# Reading a minibinder interface, mutant by mutant

The target is a putative pre-16S rRNA nuclease from the Bacteroidota/Chlorobiota group.

Target sequence: MGKRLLGIDYGSKRVGIAVSDPLNIIARGVTVIPNSEKLIGEIKRIAGEFDIEKIVVGIPLNLKGQKGSKAEEVEEFIRALEAELGIEIVRQDERFTTMEAHRTLRDMNVGKSKRRSRGTIDEMASALILQGYLDRQGG

Starting binder sequence: SFIDMLKVLAEKANKAFPKALRIGRLDVVESAYQTNLSWAEKILKDYDEDDEDDKEPRKQVQSLIDQFKSLLDKLKALQ

Computed backbone of the complex, before any changes:
């Protein structure tokens, strides 16, 4: 019954999308979208489909809590998304549990796991990002 | 690893199960298990049955697949 949250794992090539249940307890994957000029439109369509009240975007900060070039790219995406959708956007710090998962995902893209699992990895990462936020809110 | 990530997401669904049952919202955990199963099946395909290094990881992913299928069957029986 209640409105849901959307989780986003933004990458330069692919964007992972997750959604919470209507009770905002569990994050699950939705899809992976190519990072093209159609990206914002696709996110808008998905946000409408699930009645999204808030979007959680992962921010890849370094261990000192500082933004690198990847984090600045994500900030540009957030500004564009906010301007288009008008939905509240919250940044989820990826430094500890999410950063470790991201490192695992990157290593798999370079090694044995780069075969068919790229989209699955991005989708799982978005769910982990959203789940981390839900857990902090007492979910 | 992939397997650890699957386990984390599965644990969240498992922890939510008693509340979902109590409030009559088993659909919440069902959707989570369905997604976990889909991920596990995709990841299983990345392992090579003939690769010795993939033997143990493949077995662990298959075990998770079996668990998710069993949980989904039980959820169908309750609904």
């Amino acid at each position: 019954m209640g409105k849901r949250l959307l989780g986003i794992d933004y990458g330069s090539k692919r964007v992972g999308i997750a959604v919470s249940d209507p009770l905002n307890i569990i994050a699950r994957g939705v899809t992976v979208i190519p990072n093209s000029e159609k990206l914002i439109g696709e996110i808008k369509r998905i946000a409408g489909e699930f009645d999204i009240e808030k979007i959680v975007v992962g921010i890849p900060l370094n261990l000192k809590g500082q933004k690198g070039s990847k984090a600045e790219e994500v900030e540009e995406f957030i500004r564009a998304l906010e301007a288009e959708l008008g939905i509240e956007i919250v940044r989820q710090d990826e430094r500890f549990t999410t950063m470790e998962a991201h490192r695992t995902l990157r290593d798999m893209n370079v090694g044995k796991s780069k075969r068919r699992s790229r989209g699955t990895i991005d989708e799982m990462a978005s769910a982990l990002i959203l789940q981390g936020y839900l857990d902090r809110q007492g979910g | 690893s992939f397997i650890d990530m699957l386990k984390v997401l599965a644990e969240k669904a498992n922890k939510a199960f008693p509340k979902a049952l109590r409030i009559g919202r088993l659909d919440v955990v069902e959707s989570a298990y369905q997604t976990n199963l889909s991920w596990a099946e995709k990841i299983l395909k990345d392992y090579d049955e003939d690769d010795e290094d993939d033997k143990e990881p493949r077995k662990q992913v298959q075990s998770l697949i079996d668990q998710f299928k069993s949980l989904l069957d039980k959820l169908k029986a309750l609904q």

All structures and binding effects here are computed, and would need experiments to confirm them.

## 1. Positions 23 and 39

The binder takes arginine in place of Ile23 and asparagine in place of Trp39. Predicted affinity improves over the starting design.

Arg23 rests against target Leu23, which isoleucine only grazes. Asn39 keeps tryptophan's contacts with target Thr120 and Met124, but gives up Gly29, Ala127 and a hydrogen bond to Glu123. Either replacement could account for the gain. Both carry forward into the parent, the best design so far, on which the next mutant is built.

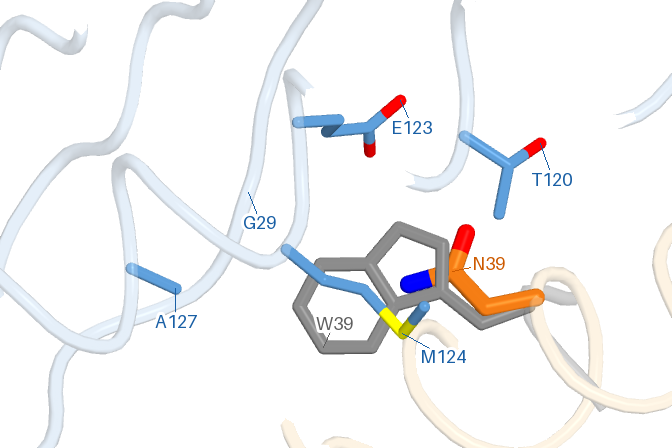
Asparagine (orange) in place of Trp39 (gray), with target residues including Thr120, Glu123 and Met124 in blue. Dashes in these pictures mark polar contacts in a single prediction; a bond that most other predictions lack is treated as absent in the text.

## 2. Positions 19 and 25

This mutant has glutamate in place of Lys19 and methionine in place of Arg25. Next to the parent, it is predicted to bind far worse.

In the parent, Lys19 lies against target Ile25, and Arg25 against target Leu23. The mutant cannot be placed reliably on the target, so its contacts are unknown. Losing positive charge may matter. The parent stays.

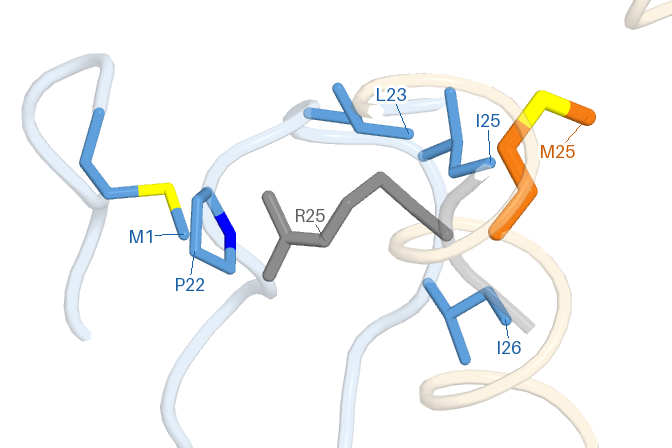
Methionine in place of Arg25, overlaid on the parent's pose near target Pro22, Leu23 and Ile25.

## 3. Positions 6 and 12

With valine in place of Leu6 and arginine in place of Lys12, the binder is expected to hold the target much less tightly than the parent does.

Val6 still meets target Met124, and Arg12 keeps the contact with target Gln131 and the salt bridge to Asp135. Elsewhere, binder Met5 loses target Ile121, while binder Val28 gains target Leu23. These modest changes do not explain so large a drop. Neither replacement is kept.

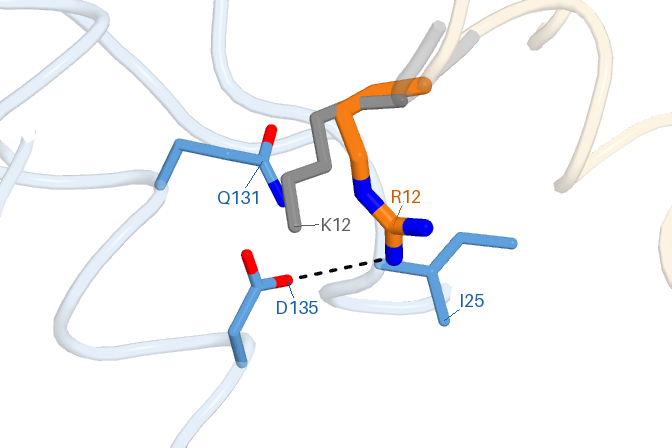
Arginine in place of Lys12, beside target Gln131 and Asp135.

## 4. Position 25

For glutamine in place of Arg25, the prediction is a large loss of affinity.

Glutamine still touches target Leu23. Other contacts rearrange: binder Val28 leaves target Ile26, for example, and binder Asn39 gains a hydrogen bond to target Glu123. Since the methionine mutant also fares poorly, arginine's charge or reach may be what this loop needs. Arg25 stays.

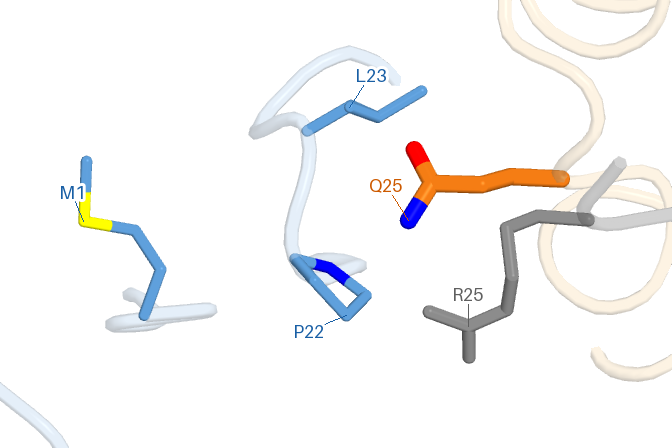
Glutamine in place of Arg25, near target Pro22 and Leu23.

## 5. Positions 1 and 46

Here the binder has methionine in place of Ser1 and glutamate in place of Asp46. Computed affinity declines from the parent's.

Position 1 trades a glancing contact with target His102 for packing against Leu105. Glu46 keeps the salt bridge to target Arg116 but loses aspartate's hydrogen bonds to Ser117 and its contact with Lys114. The extra methylene plausibly pushes the carboxylate out of position, though Met1 may contribute. Both are dropped.

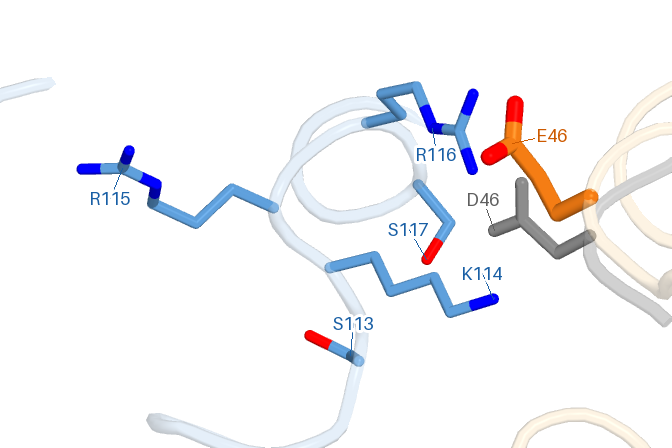
Glutamate in place of Asp46, by target Lys114, Arg116 and Ser117.

## 6. Position 46

With asparagine in place of Asp46, modelled binding is worse than the parent's.

Asn46 hydrogen-bonds to target Ser117 and the backbone of Ser113, but the salt bridge to Arg116 disappears. Asparagine is nearly aspartate's size, so this comparison suggests that the charge matters. The parent stands.

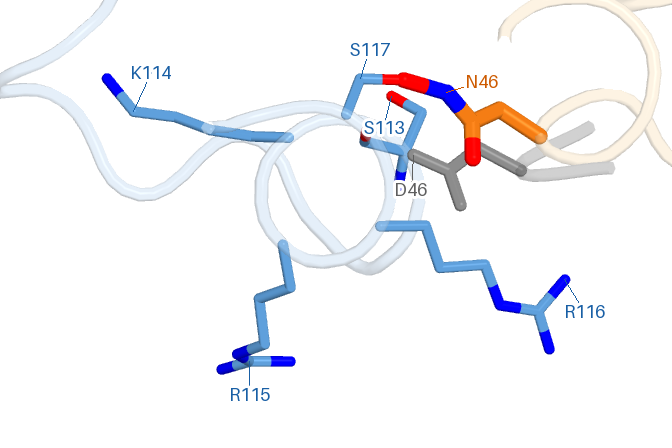
Asparagine in place of Asp46, by target Ser113, Arg116 and Ser117.

## 7. Position 45

The mutant with glutamate in place of Lys45 is predicted to bind about as tightly as the parent.

Lysine only brushes target Arg116, and glutamate finds no lasting partner. An opposite charge nearby does not guarantee a salt bridge. Lys45 is retained.

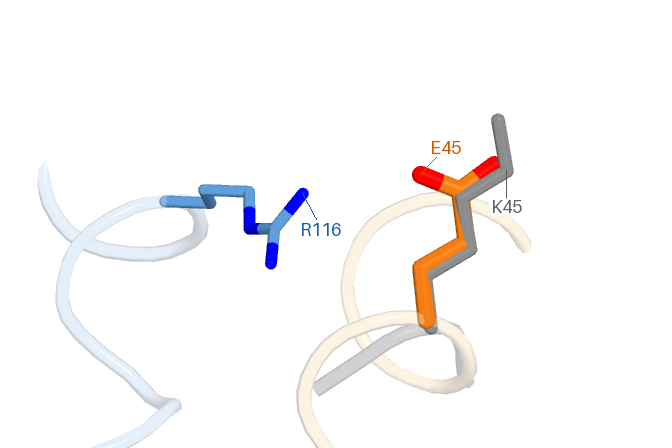
Glutamate in place of Lys45, with target Arg116.

## 8. Positions 2 and 43

The replacements are leucine in place of Phe2 and histidine in place of Ile43. The predicted outcome is a steep loss of affinity.

Leu2 keeps target Ile121 and adds Met124. His43 hydrogen-bonds to target Ser117 but abandons isoleucine's packing against Thr120 and Met124, and binder Met5 loses target Ile121. A hydrogen bond may be poor compensation for that nonpolar packing, although histidine is not tested alone. Neither is kept.

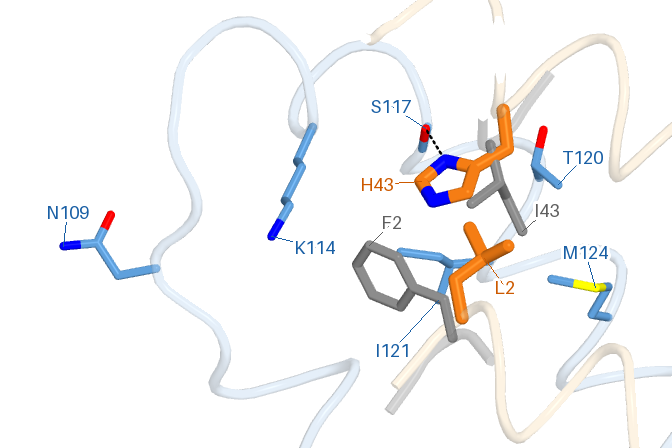
Leucine in place of Phe2 and histidine in place of Ile43, around target Ser117, Thr120, Ile121 and Met124.

## 9. Positions 13 and 46

The binder takes tyrosine in place of both Ala13 and Asp46. Predicted affinity falls far below the parent's.

Where alanine hardly reaches target Ile26, Tyr13 meets Ile26, Ala27 and Gln131 and hydrogen-bonds to the Ala27 backbone. Tyr46 forfeits the salt bridge to target Arg116. The binder shifts: its Lys42 pairs with target Glu123, while its Leu9 and Asn39 leave target Met124 and Thr120, respectively. Added bulk and lost charge probably outweigh the new contacts. The parent stays.

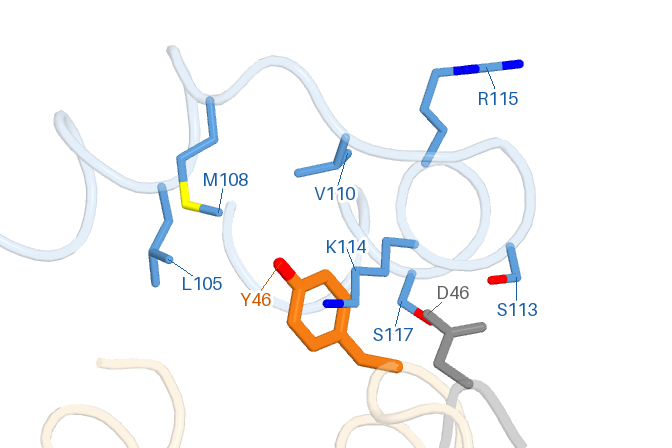
Tyrosine in place of Asp46, near target Lys114 and Ser117.

## 10. Positions 6 and 12

This mutant combines valine in place of Leu6 with phenylalanine in place of Lys12. Compared with the parent, it is modelled to bind far worse.

Val6 keeps target Met124. Phe12 touches target Gln131 and Asp135 but cannot form a salt bridge. Mutant 3 keeps that bridge and also drops sharply, so suspicion falls on the shared valine, which is shorter than leucine and less suited to helices. Neither mutant isolates it. Both replacements are dropped.

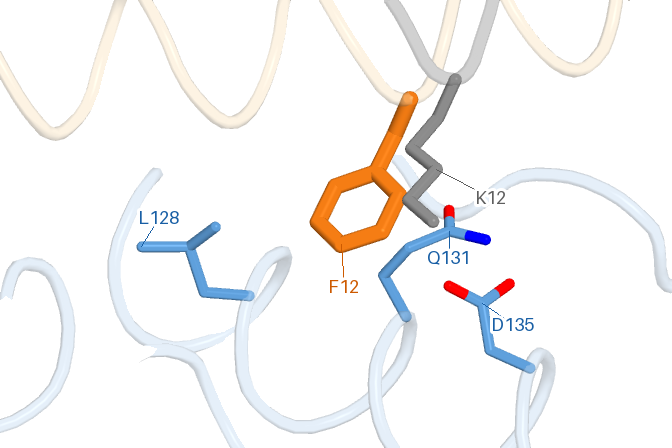
Phenylalanine in place of Lys12, beside target Leu128, Gln131 and Asp135.

## 11. Position 2

With alanine in place of Phe2, the mutant is expected to bind more tightly than the parent.

Both side chains touch target Ile121, and binder Val28 loses target Ile26, so the contacts do not explain the gain. Perhaps the ring is more bulk than this spot comfortably holds. This mutant becomes the parent.

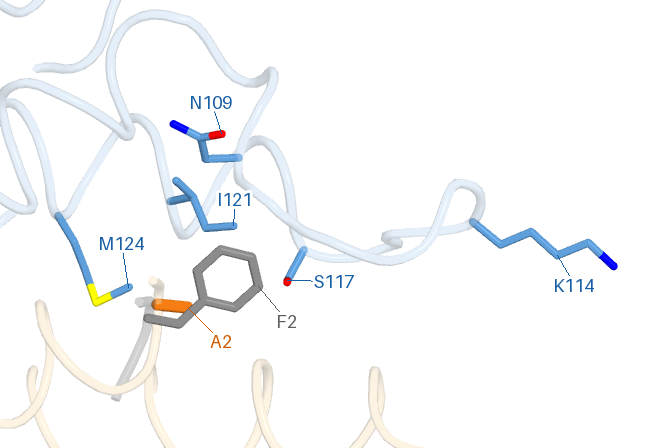
Alanine in place of Phe2, near target Ser117, Ile121 and Met124.

## 12. Positions 1 and 39

For arginine in place of Ser1 and methionine in place of Asn39, the computed result is a loss of affinity.

Ser1 has no stable contact in the parent, and Arg1 merely skims target Leu105. Met39 meets target Thr120 and Met124, as asparagine does. The contacts give no clear cause, though this result and mutant 1 both fit a preference for a small polar residue at 39. The parent stands.

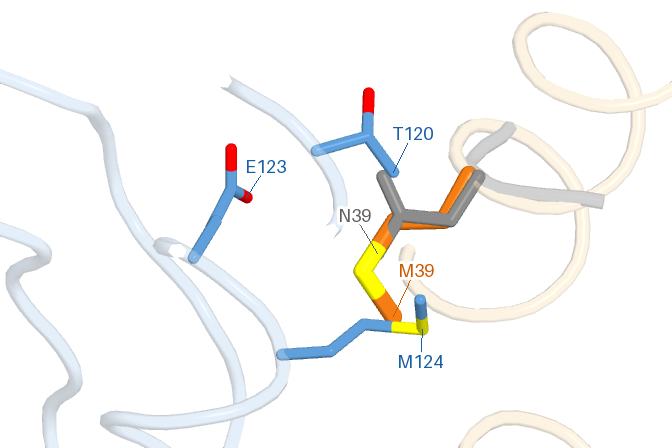
Methionine in place of Asn39, by target Thr120, Glu123 and Met124.

## 13. Positions 31 and 33

The binder takes proline in place of Ser31 and phenylalanine in place of Tyr33. Modelled affinity improves over the parent's.

Pro31 settles against target Arg28, which serine only grazes. Phe33 lightly touches target Ile26, whereas tyrosine has no consistent contact. Binder Val28 gains target Pro22 and Leu23, and binder Val29 gains target Ile25, while the first helix sheds some contacts. The second helix may now sit better against this target loop. Both replacements enter the parent.

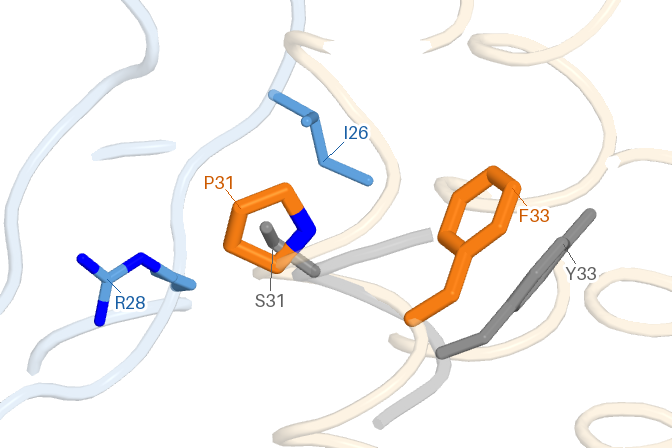
Proline in place of Ser31 and phenylalanine in place of Tyr33, with target Ile26 and Arg28.

## 14. Position 35

With glutamine in place of Thr35, mutant and parent are predicted to bind about equally well.

Packing against target Gly29 gives way to a hydrogen bond with Glu123. The exchange may be roughly even, since polar groups must shed water to pair. Thr35 stays.

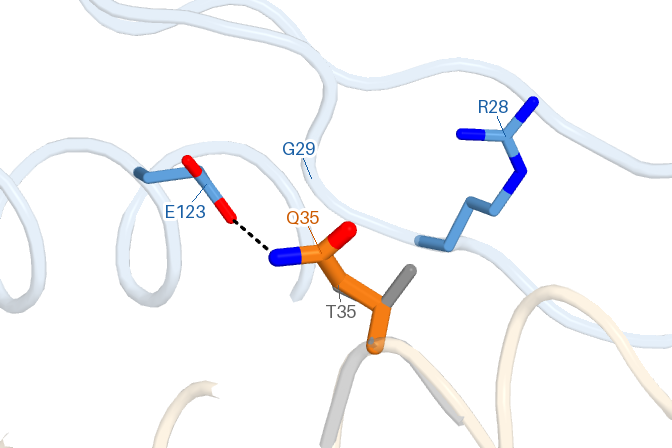
Glutamine in place of Thr35, near target Arg28, Gly29 and Glu123.

## 15. Positions 20 and 28

This mutant has tyrosine in place of Ala20 and lysine in place of Val28. It is expected to bind less tightly than the parent.

Alanine scarcely meets target Ile25, whereas Tyr20 spreads over Leu23, Ile25 and Ile26 and hydrogen-bonds to Asp21. Lys28 keeps target Pro22 but loses Asp21 and Leu23, and binder Val29 loses target Ile25. Tyrosine may crowd the site, or lysine may suit this largely nonpolar patch poorly. Neither is kept.

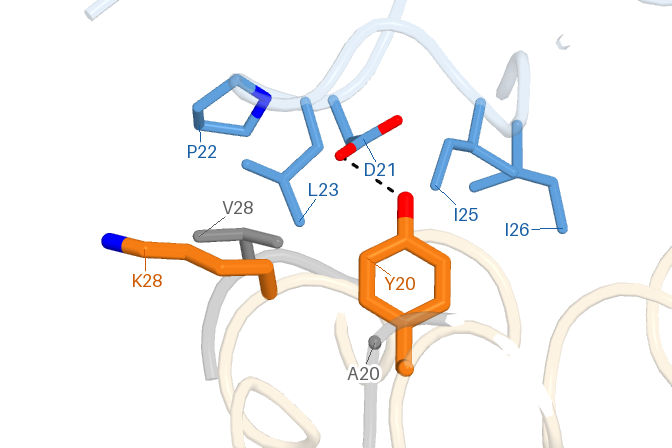
Tyrosine in place of Ala20 and lysine in place of Val28, around target Asp21, Pro22, Leu23 and Ile25.

## 16. Positions 8 and 54

For histidine in place of Val8 and alanine in place of Asp54, the prediction is essentially no change in affinity.

Position 8 moves from target Leu128 to Thr98, and Ala54 gives up the salt bridge to target Lys112. That bridge may contribute little, unless the replacements offset each other. The parent is retained.

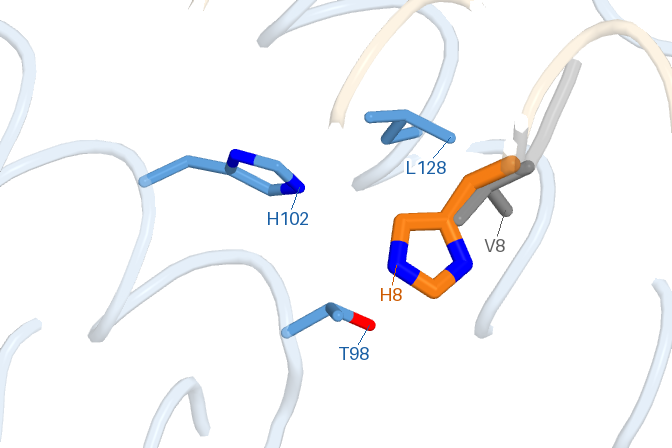
Histidine in place of Val8, near target Thr98, His102 and Leu128.

## 17. Position 32

With serine in place of Ala32, computed affinity stays about level with the parent's.

Serine preserves the contact with target Ile26 and adds a hydrogen bond to the Ala27 backbone, which may only repay the cost of burying a hydroxyl. Ala32 stays.

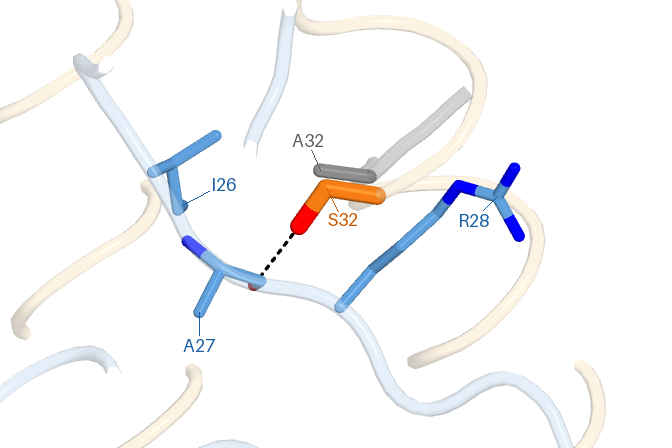
Serine in place of Ala32, beside target Ile26, Ala27 and Arg28.

## What this target wants from a binder

The best design is mutant 13, predicted to bind far better than the start, with a confidently modelled interface. Its accumulated replacements are Ala2, Arg23, Pro31, Phe33 and Asn39.

Final sequence: SAIDMLKVLAEKANKAFPKALRRGRLDVVEPAFQTNLSNAEKILKDYDEDDEDDKEPRKQVQSLIDQFKSLLDKLKALQ

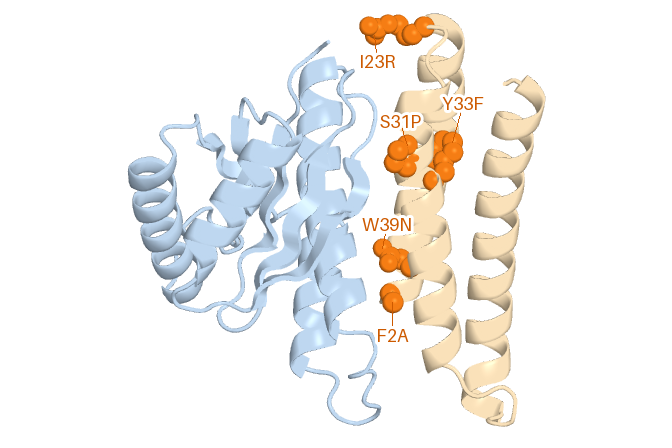
The final complex, with the target pale blue, the binder pale orange and side chains that differ from the start as orange spheres.

The predictions favor nonpolar packing in two areas. Binder Met5, Leu6, Leu9 and Ile43 cover the target helix around Met124, with a small residue at binder position 2. Binder Ala16, Val28, Val29, Pro31 and Ala32 line the target stretch from Asp21 to Arg28.

Around these patches, the predictions favor binder Arg25 against target Leu23, and binder Asp46, whose charge and length appear to suit target Arg116 and Ser117. Binder Lys12, Lys19, Arg23 and Asn39 face target Asp135, Ile25, Leu23 and Glu123, respectively, though their support comes only from paired replacements.

The predictions argue against neutralizing binder positions 25 or 46 and, less certainly, against valine at 6, lysine at 28, histidine at 43 and tyrosine at 13 or 20. The changes tried at 8, 32, 35, 45 and 54 are tolerated, but an added hydrogen bond is no assurance of better predicted binding.